The surface that the binder covered was made mostly of β-strands, bordered by loops and a stretch of helix, and it mixed aromatic and aliphatic side chains with charged ones. It belonged to an IrrE N-terminal-like domain-containing protein from Mycobacteriales, and the binder was a miniprotein of 65 residues. All structures and outcomes described here were computed, and none was confirmed by experiment.

Target sequence: MLLWESARQEADRLRSVLDPGSFGLDNLVKMANMLGARVWLQPLEPDVSGFVLKEKDTAPEVFINSLETPQRQRFTLAHEIGHLIERASIADDDDYSFIDYRKSDNYNLHEFYADEFAGALLMPADELLRIVNARGEYAAAEHFGVSVPAVRKRCDRLEKNPE

Starting binder sequence: MSDSDDEDFIKVLRIFARIVIRQFRASGESEDPNIYVISPEIHEEAQKELREYLEENGDDLYKFF

Co-folded model of the target and the binder:
């Protein structure tokens, strides 16, 4: 299974389990809690969006930068959930920690998976494309509570890798 | 920019995270199972403790905080 397919499939699965009435931070925290993680909201350095502490035999601790906008916090938490799911699929890797920067000059497959997962989780493909086509990207961003760049990135990925 | 800088910053953030969690638990604040919001007071005390820890252990990583 291709990496983008796996990320989208997991996002769709988790969405169906939670049946969210909204994409608020509350529902994302519940999702993280179902995966065994605790979520912390605190000031972090301006270029740090989030941070995950995971040590052997302990629950993952997810830190979200409280100084970011609510829309960014939601996207960051969705991104971190993507990392947690990916790491859970890797056998014998139970001691990890990582930083998610606001601006990344570090591209890797882990970041690609987490971004694909977050986009799929927050912006279901059929609904997103319907709204974008009918009312444009700005309306879609408002509908999903994400940034316009996030909508554009999701649409670009769906164009390159259609479902 | 540097891979070693990223690894050093991760070390600092791991230590900082442990301090924040411990300080939160010691504060007597009720554990809400949903989300843990760190007060400015806990944040400031955690930064101070981190700096002292790094200085005492001869670690030059305090430059990140």

In the starting model, the binder's first helix lay across the target's strands. Its F9, I10 and L13 gathered around target I99, its R14 and R18 faced acidic loop residues, and its I21 and F24 rested against target W40. A short binder strand, Y36 to I38, ran alongside target V39 to L41. Each mutant was made from, and compared with, the best design up to that point, called the parent sequence.

The mutant carrying F24R and Y36P was expected to be a much weaker binder than the parent sequence. No reliable complex emerged, so only the old contacts offered clues. Binder F24 had leaned on target W40, while Y36 had lain against target R38 and W40 and formed backbone hydrogen bonds with target V39 and L41. Proline lacks an amide hydrogen and fits poorly within a paired strand, and arginine brought charge to a nonpolar contact. Either could have been responsible.

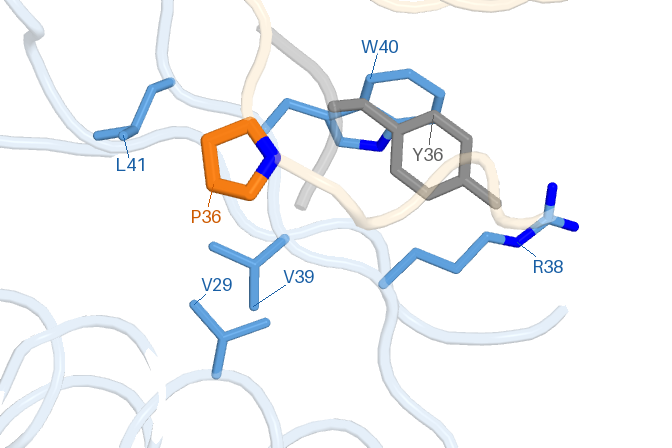
Y36P beside target V29, R38, V39, W40 and L41, with the old side chain in gray, the new one in orange and target residues in blue. Here and below, any dashes link polar atoms that lie close in one sampled model; the description keeps to bonds found in a majority of the models.

With I38H, in the binder's strand, the design was predicted to bind more weakly. Histidine kept the backbone hydrogen bond to target L41 and added a hydrogen bond to target Q42, but gave up isoleucine's contact with target W40. Along the helix, binder V20 shifted from Q42 to W40, I21 lost target F63, and R14 no longer nestled against target S97. The new polar bond apparently did not repay the disturbed packing.

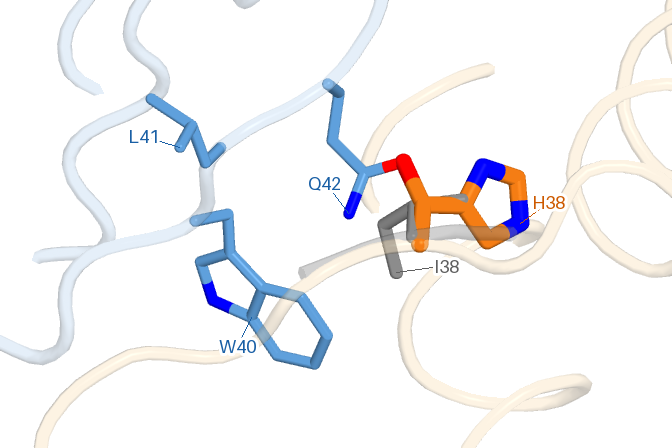
I38H with target W40, L41 and Q42.

I35L left the expected binding essentially unchanged. In the loop just before the binder's strand, leucine reached the same target residues as isoleucine: V29, V39 and L41. This nonpolar patch seemed to accept either shape of an equally large aliphatic side chain. The parent sequence kept isoleucine.

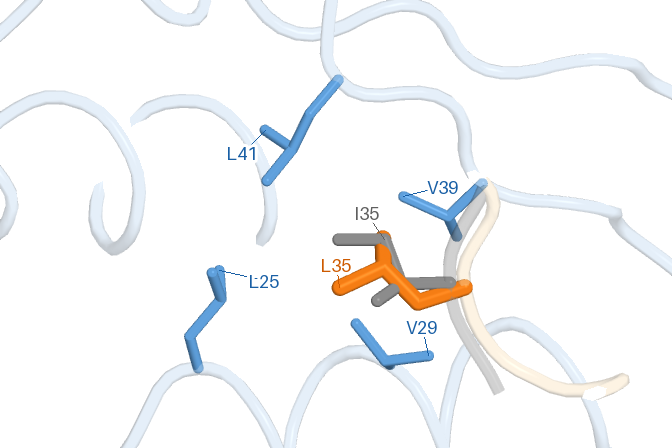
I35L among target L25, V29, V39 and L41.

A weaker binder was expected from R14Q, a mutation in the first helix. The arginine had formed salt bridges with target E55 and D95, hydrogen-bonded to target S97, and lain against target L53 and S97. Glutamine can still form hydrogen bonds, but it is shorter and neutral. The mutant could not be placed on the target with confidence, and since the mutation stood alone, the result suggested that arginine's charge, its reach or both mattered here.

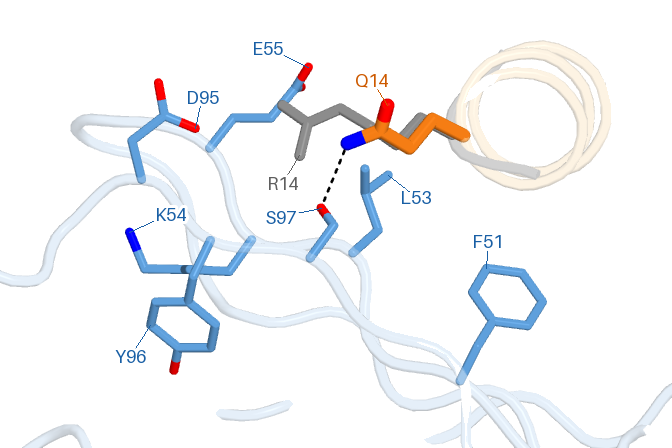
R14Q near target F51, L53, K54, E55, D95, Y96 and S97.

The Y36F mutant was predicted to bind about as well as the parent sequence. Phenylalanine preserved both the contacts with target R38 and W40 and the backbone pairing with target V39 and L41. The tyrosine hydroxyl therefore appeared dispensable, although with nothing gained the mutation was not kept.

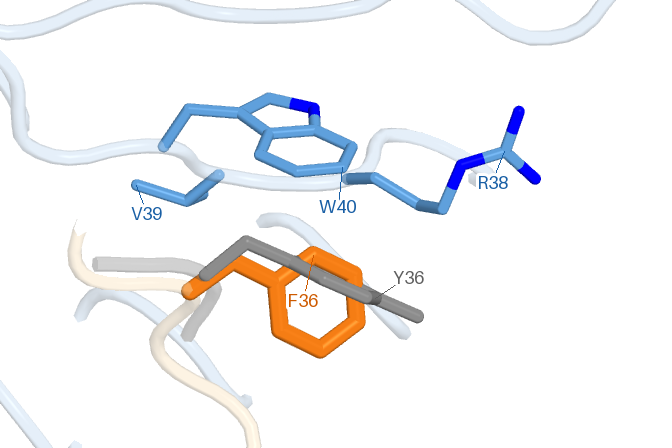
Y36F against target R38, V39 and W40.

Combining M1V with F24L gave a design expected to be a far weaker binder. Its position on the target was left uncertain. Binder M1, at the tip of the chain, had only grazed target D105, whereas F24 had sat directly against target W40. Leucine is hydrophobic but lacks a flat ring to lay against tryptophan, which made F24L the likelier cause, though the two mutations were not separated.

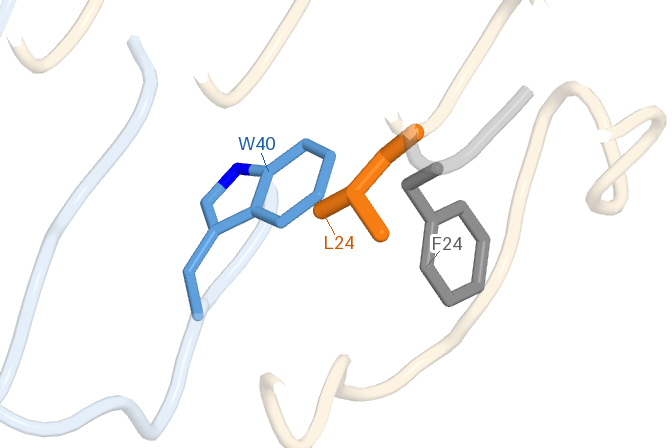
F24L next to target W40.

For R18L with V20G, both in the first helix, the prediction was weaker binding. There was no trustworthy model of the complex to inspect. Leucine could not reproduce the salt bridge from binder R18 to target E55, and glycine removed the side chain that had touched target Q42. Glycine also tends to loosen helices, so the cost may have involved the binder's fold as well as its contacts.

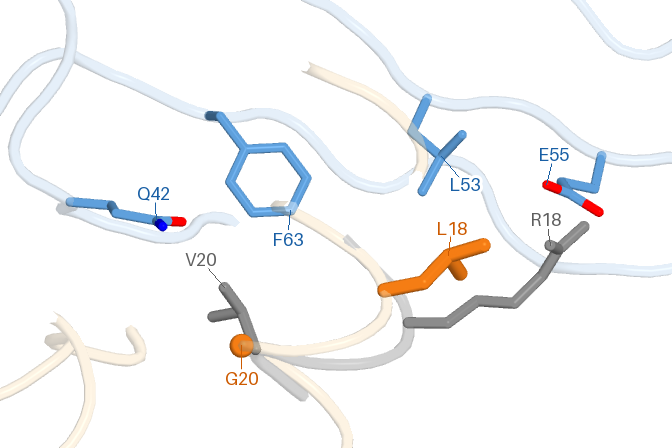
R18L and V20G with target Q42, L53, E55 and F63.

The mutant with I21W and I38S was also expected to be a weaker binder. The parent's isoleucines had both touched target W40, with I21 also reaching target E61 and F63, and I38 reaching target Q42. Tryptophan may have been too bulky for the first site, and serine too small and polar for the second. With no dependable binding geometry, both ideas remained conjecture.

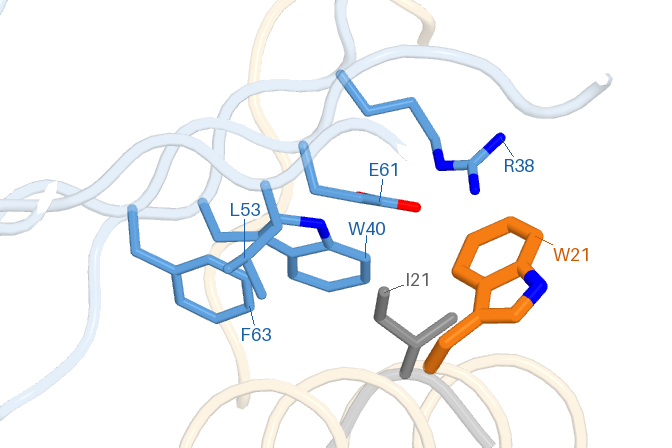
I21W among target R38, W40, L53, E61 and F63.

F24D together with I38N lowered the predicted binding strength. Both mutations replaced a nonpolar neighbor of target W40 with a polar one, and the mutant found no well-defined place on the target. Aspartate and asparagine are costly to strip of water unless they gain hydrogen-bonding partners, which a ring face supplies poorly. Their individual shares of the loss were unknown.

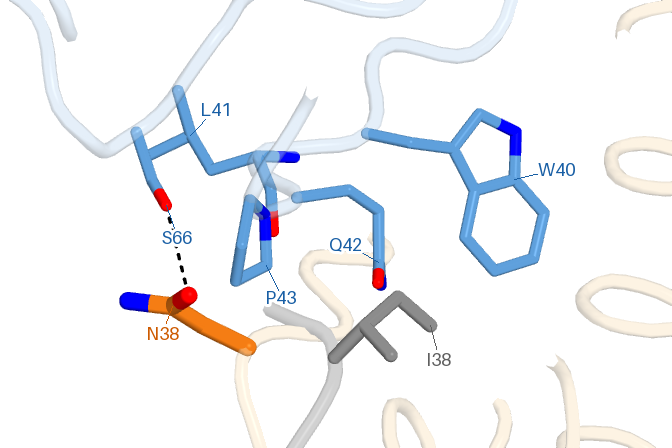
I38N beside target W40, L41, Q42, P43 and S66.

L61Y, in a loop near the binder's C-terminus, produced a design expected to be a stronger binder. Neither leucine nor tyrosine made lasting contact with the target, but elsewhere binder I10 came to touch target S97 and binder F65 reached target E45. The tyrosine may have altered how the binder's tail settled, although the contacts did not establish a mechanism. This mutant became the parent sequence.

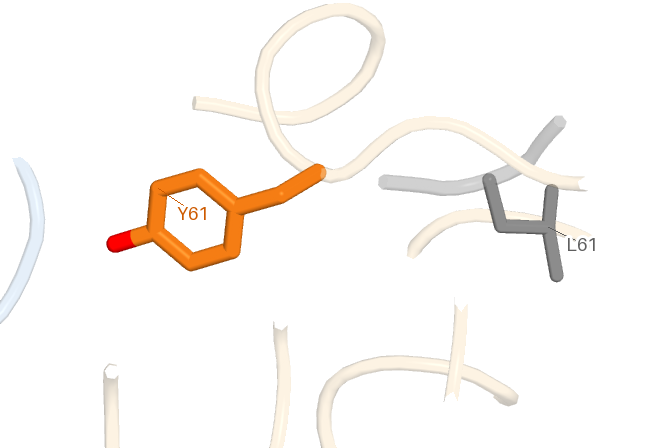
L61Y, with the old binder laid onto the new pose and no target residue close enough to be drawn.

Much weaker binding was predicted when Y36V and I38F were introduced together. Both lay in the strand that paired with the target, and the resulting complex was too uncertain to interpret. Valine suits a strand but could not span target R38 and W40 as a ring had, while phenylalanine may have crowded the space by target W40 and Q42. Keeping both positions hydrophobic was evidently not sufficient.

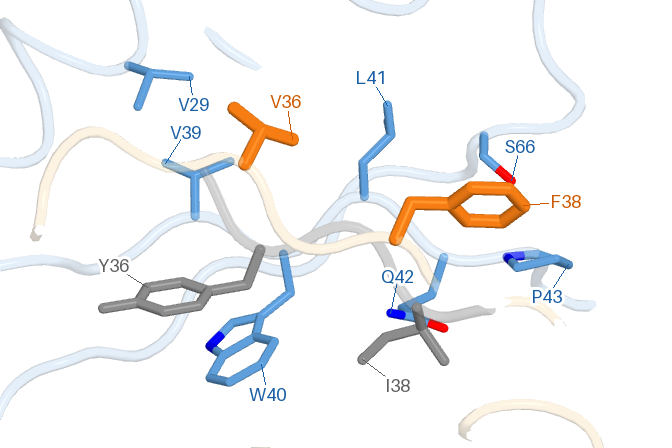
Y36V and I38F with target V29, V39, W40, L41, Q42, P43 and S66.

The double mutant F9W and R18A was expected to be a much weaker binder than its parent. Tryptophan touched target I99, as phenylalanine had, and gained no new partner for its extra bulk. Alanine lost the salt bridge to target E55 and made no consistent contact in its place, and binder R14 stopped resting against target S97. The missing salt bridge was the most visible change, but a poor fit of the larger ring could not be excluded.

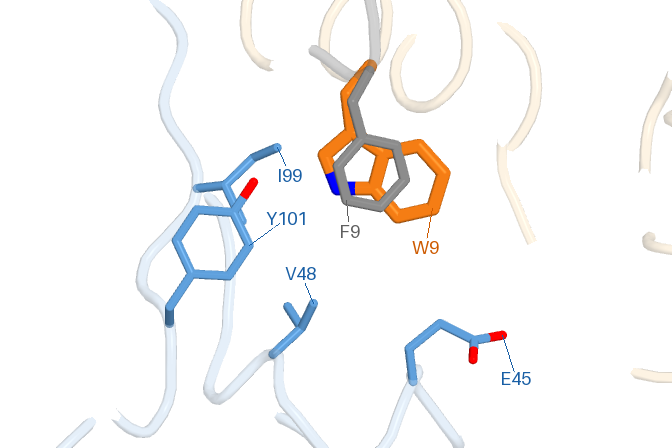
F9W near target E45, V48, I99 and Y101.

D6M paired with I35V was predicted to weaken binding. Near the start of the helix, methionine lost the hydrogen bond from binder D6 to target Y101, and binder I10 drew away from target S97. Valine still reached target V29, V39 and L41, though its smaller side chain may have filled that patch less well. Either the lost bond or looser packing could have explained the result.

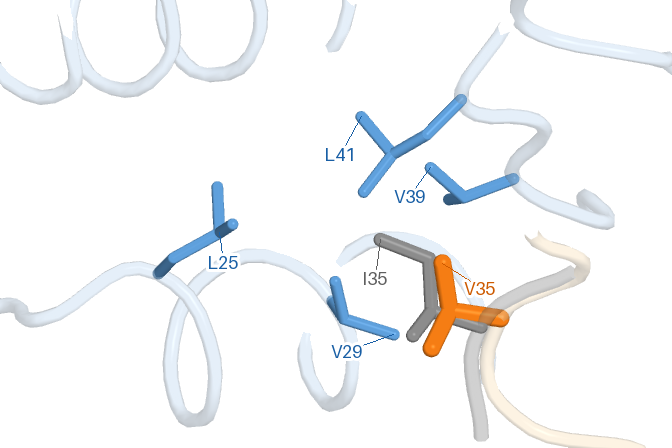
I35V among target L25, V29, V39 and L41.

A stronger binder was expected from N34S combined with V37I. In the binder's loop, serine only brushed target V29 and N33, as asparagine had, and in the strand, isoleucine met target L41, as valine had. The contacts thus offered no clear explanation. Isoleucine's extra methylene may have improved the fit against L41, or serine may have eased the turn into the strand. Both mutations joined L61Y in the parent sequence.

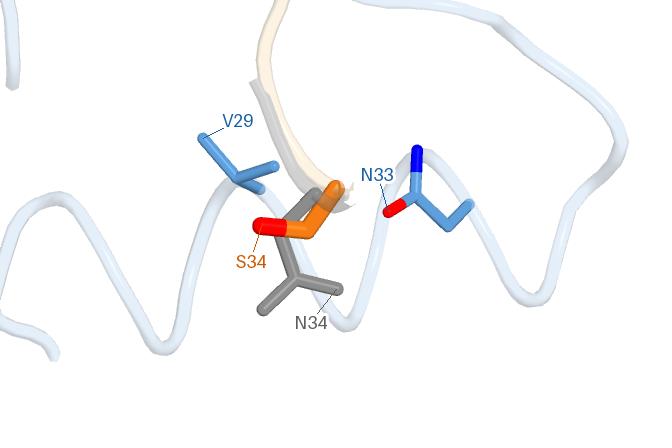
N34S beside target V29 and N33.

V20T made no appreciable difference to the predicted binding. Threonine, similar in shape to valine, stayed against target Q42 and added a hydrogen bond to it. Binder H43 also came to touch and hydrogen-bond with Q42, and binder A17 gained contact with target L53. The new bonds may simply have replaced bonds to water, and the parent sequence retained valine.

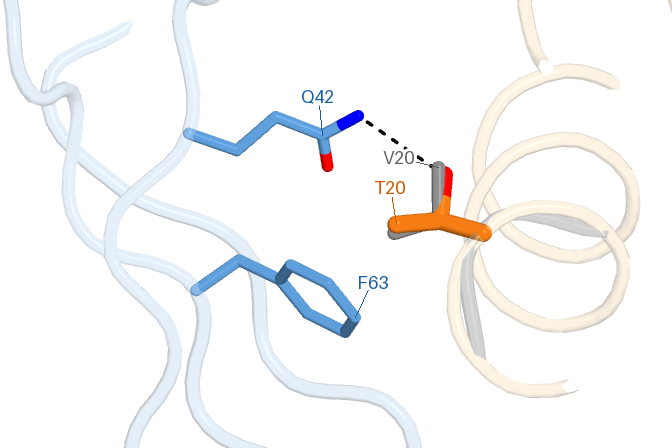
V20T with target Q42 and F63.

With F9L and I37V, the mutant was expected to be a weaker binder. Leucine held on to target I99 but no longer reached target V48, which phenylalanine had touched in this parent. The return to valine at binder position 37 preserved contact with target L41. The result was compatible with a benefit from isoleucine there, but the smaller side chain at position 9 could equally have accounted for it.

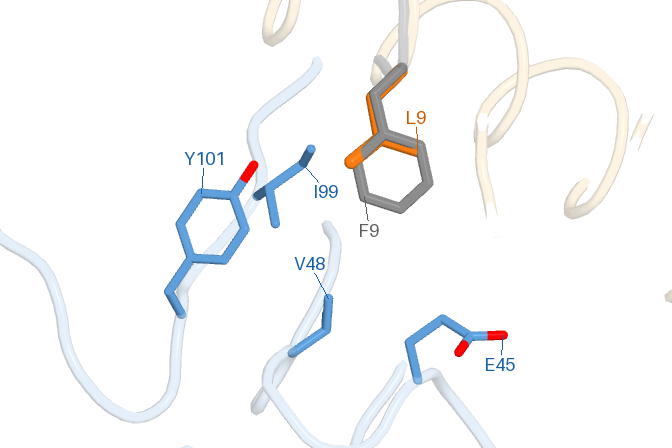
F9L near target E45, V48, I99 and Y101.

I21D with Y36A yielded a design predicted to bind less strongly than the parent sequence. Aspartate formed a salt bridge with target R38 and still touched target W40, but lost isoleucine's contacts with target E61 and F63. Alanine kept the backbone pairing and contact with W40, while giving up side-chain packing against target R38 and V39. Farther off, binder F9 lost target V48, and binder R14 moved against target E55, losing its salt bridge to target D95 and its packing with target S97. The new ion pair apparently could not offset these losses.

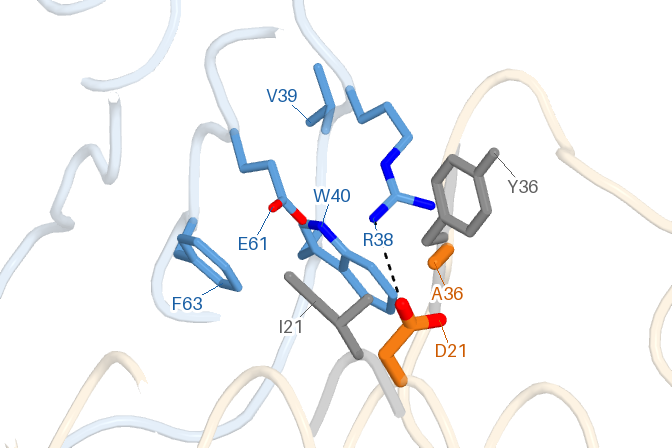
Y36A and I21D with target R38, V39, W40, E61 and F63.

The best design overall carried N34S, V37I and L61Y. Its interface was modelled with confidence, and it was expected to be a much stronger binder than the starting design.

Final binder sequence: MSDSDDEDFIKVLRIFARIVIRQFRASGESEDPSIYIISPEIHEEAQKELREYLEENGDDYYKFF

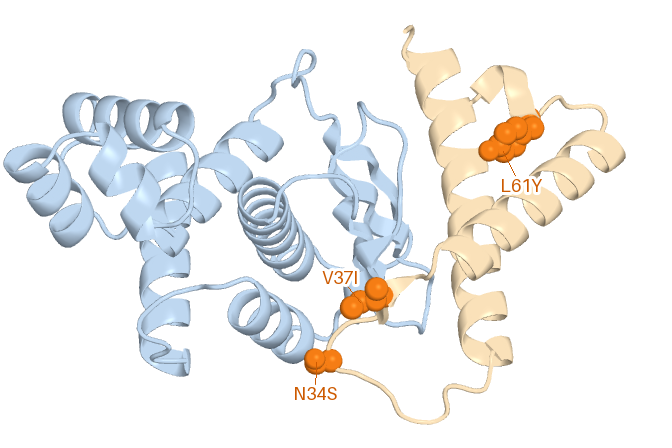
The whole final complex, with the target in pale blue, the binder in pale orange and the side chains that differ from the start as orange spheres.

Taken together, the predictions favored a binder that paired a strand with target V39 and L41 and surrounded target W40 with nonpolar side chains: tyrosine or phenylalanine at binder position 36, isoleucine at 21 and 38, and phenylalanine at 24. They favored isoleucine or leucine at 35, valine or threonine at 20, and arginine at 14 to meet target E55 and D95. The cases for binder R18, D6 and F9, facing target E55, Y101 and I99 respectively, rested on double mutants, as did those for I21 and F24. Serine at 34 with isoleucine at 37 improved the prediction, as did tyrosine at 61, away from the interface. The changes to avoid were removing positive charge opposite the acidic loops and, less certainly, putting proline in the strand or glycine in the helix. Trading nonpolar packing around target W40 for a new hydrogen bond or salt bridge was likewise disfavored.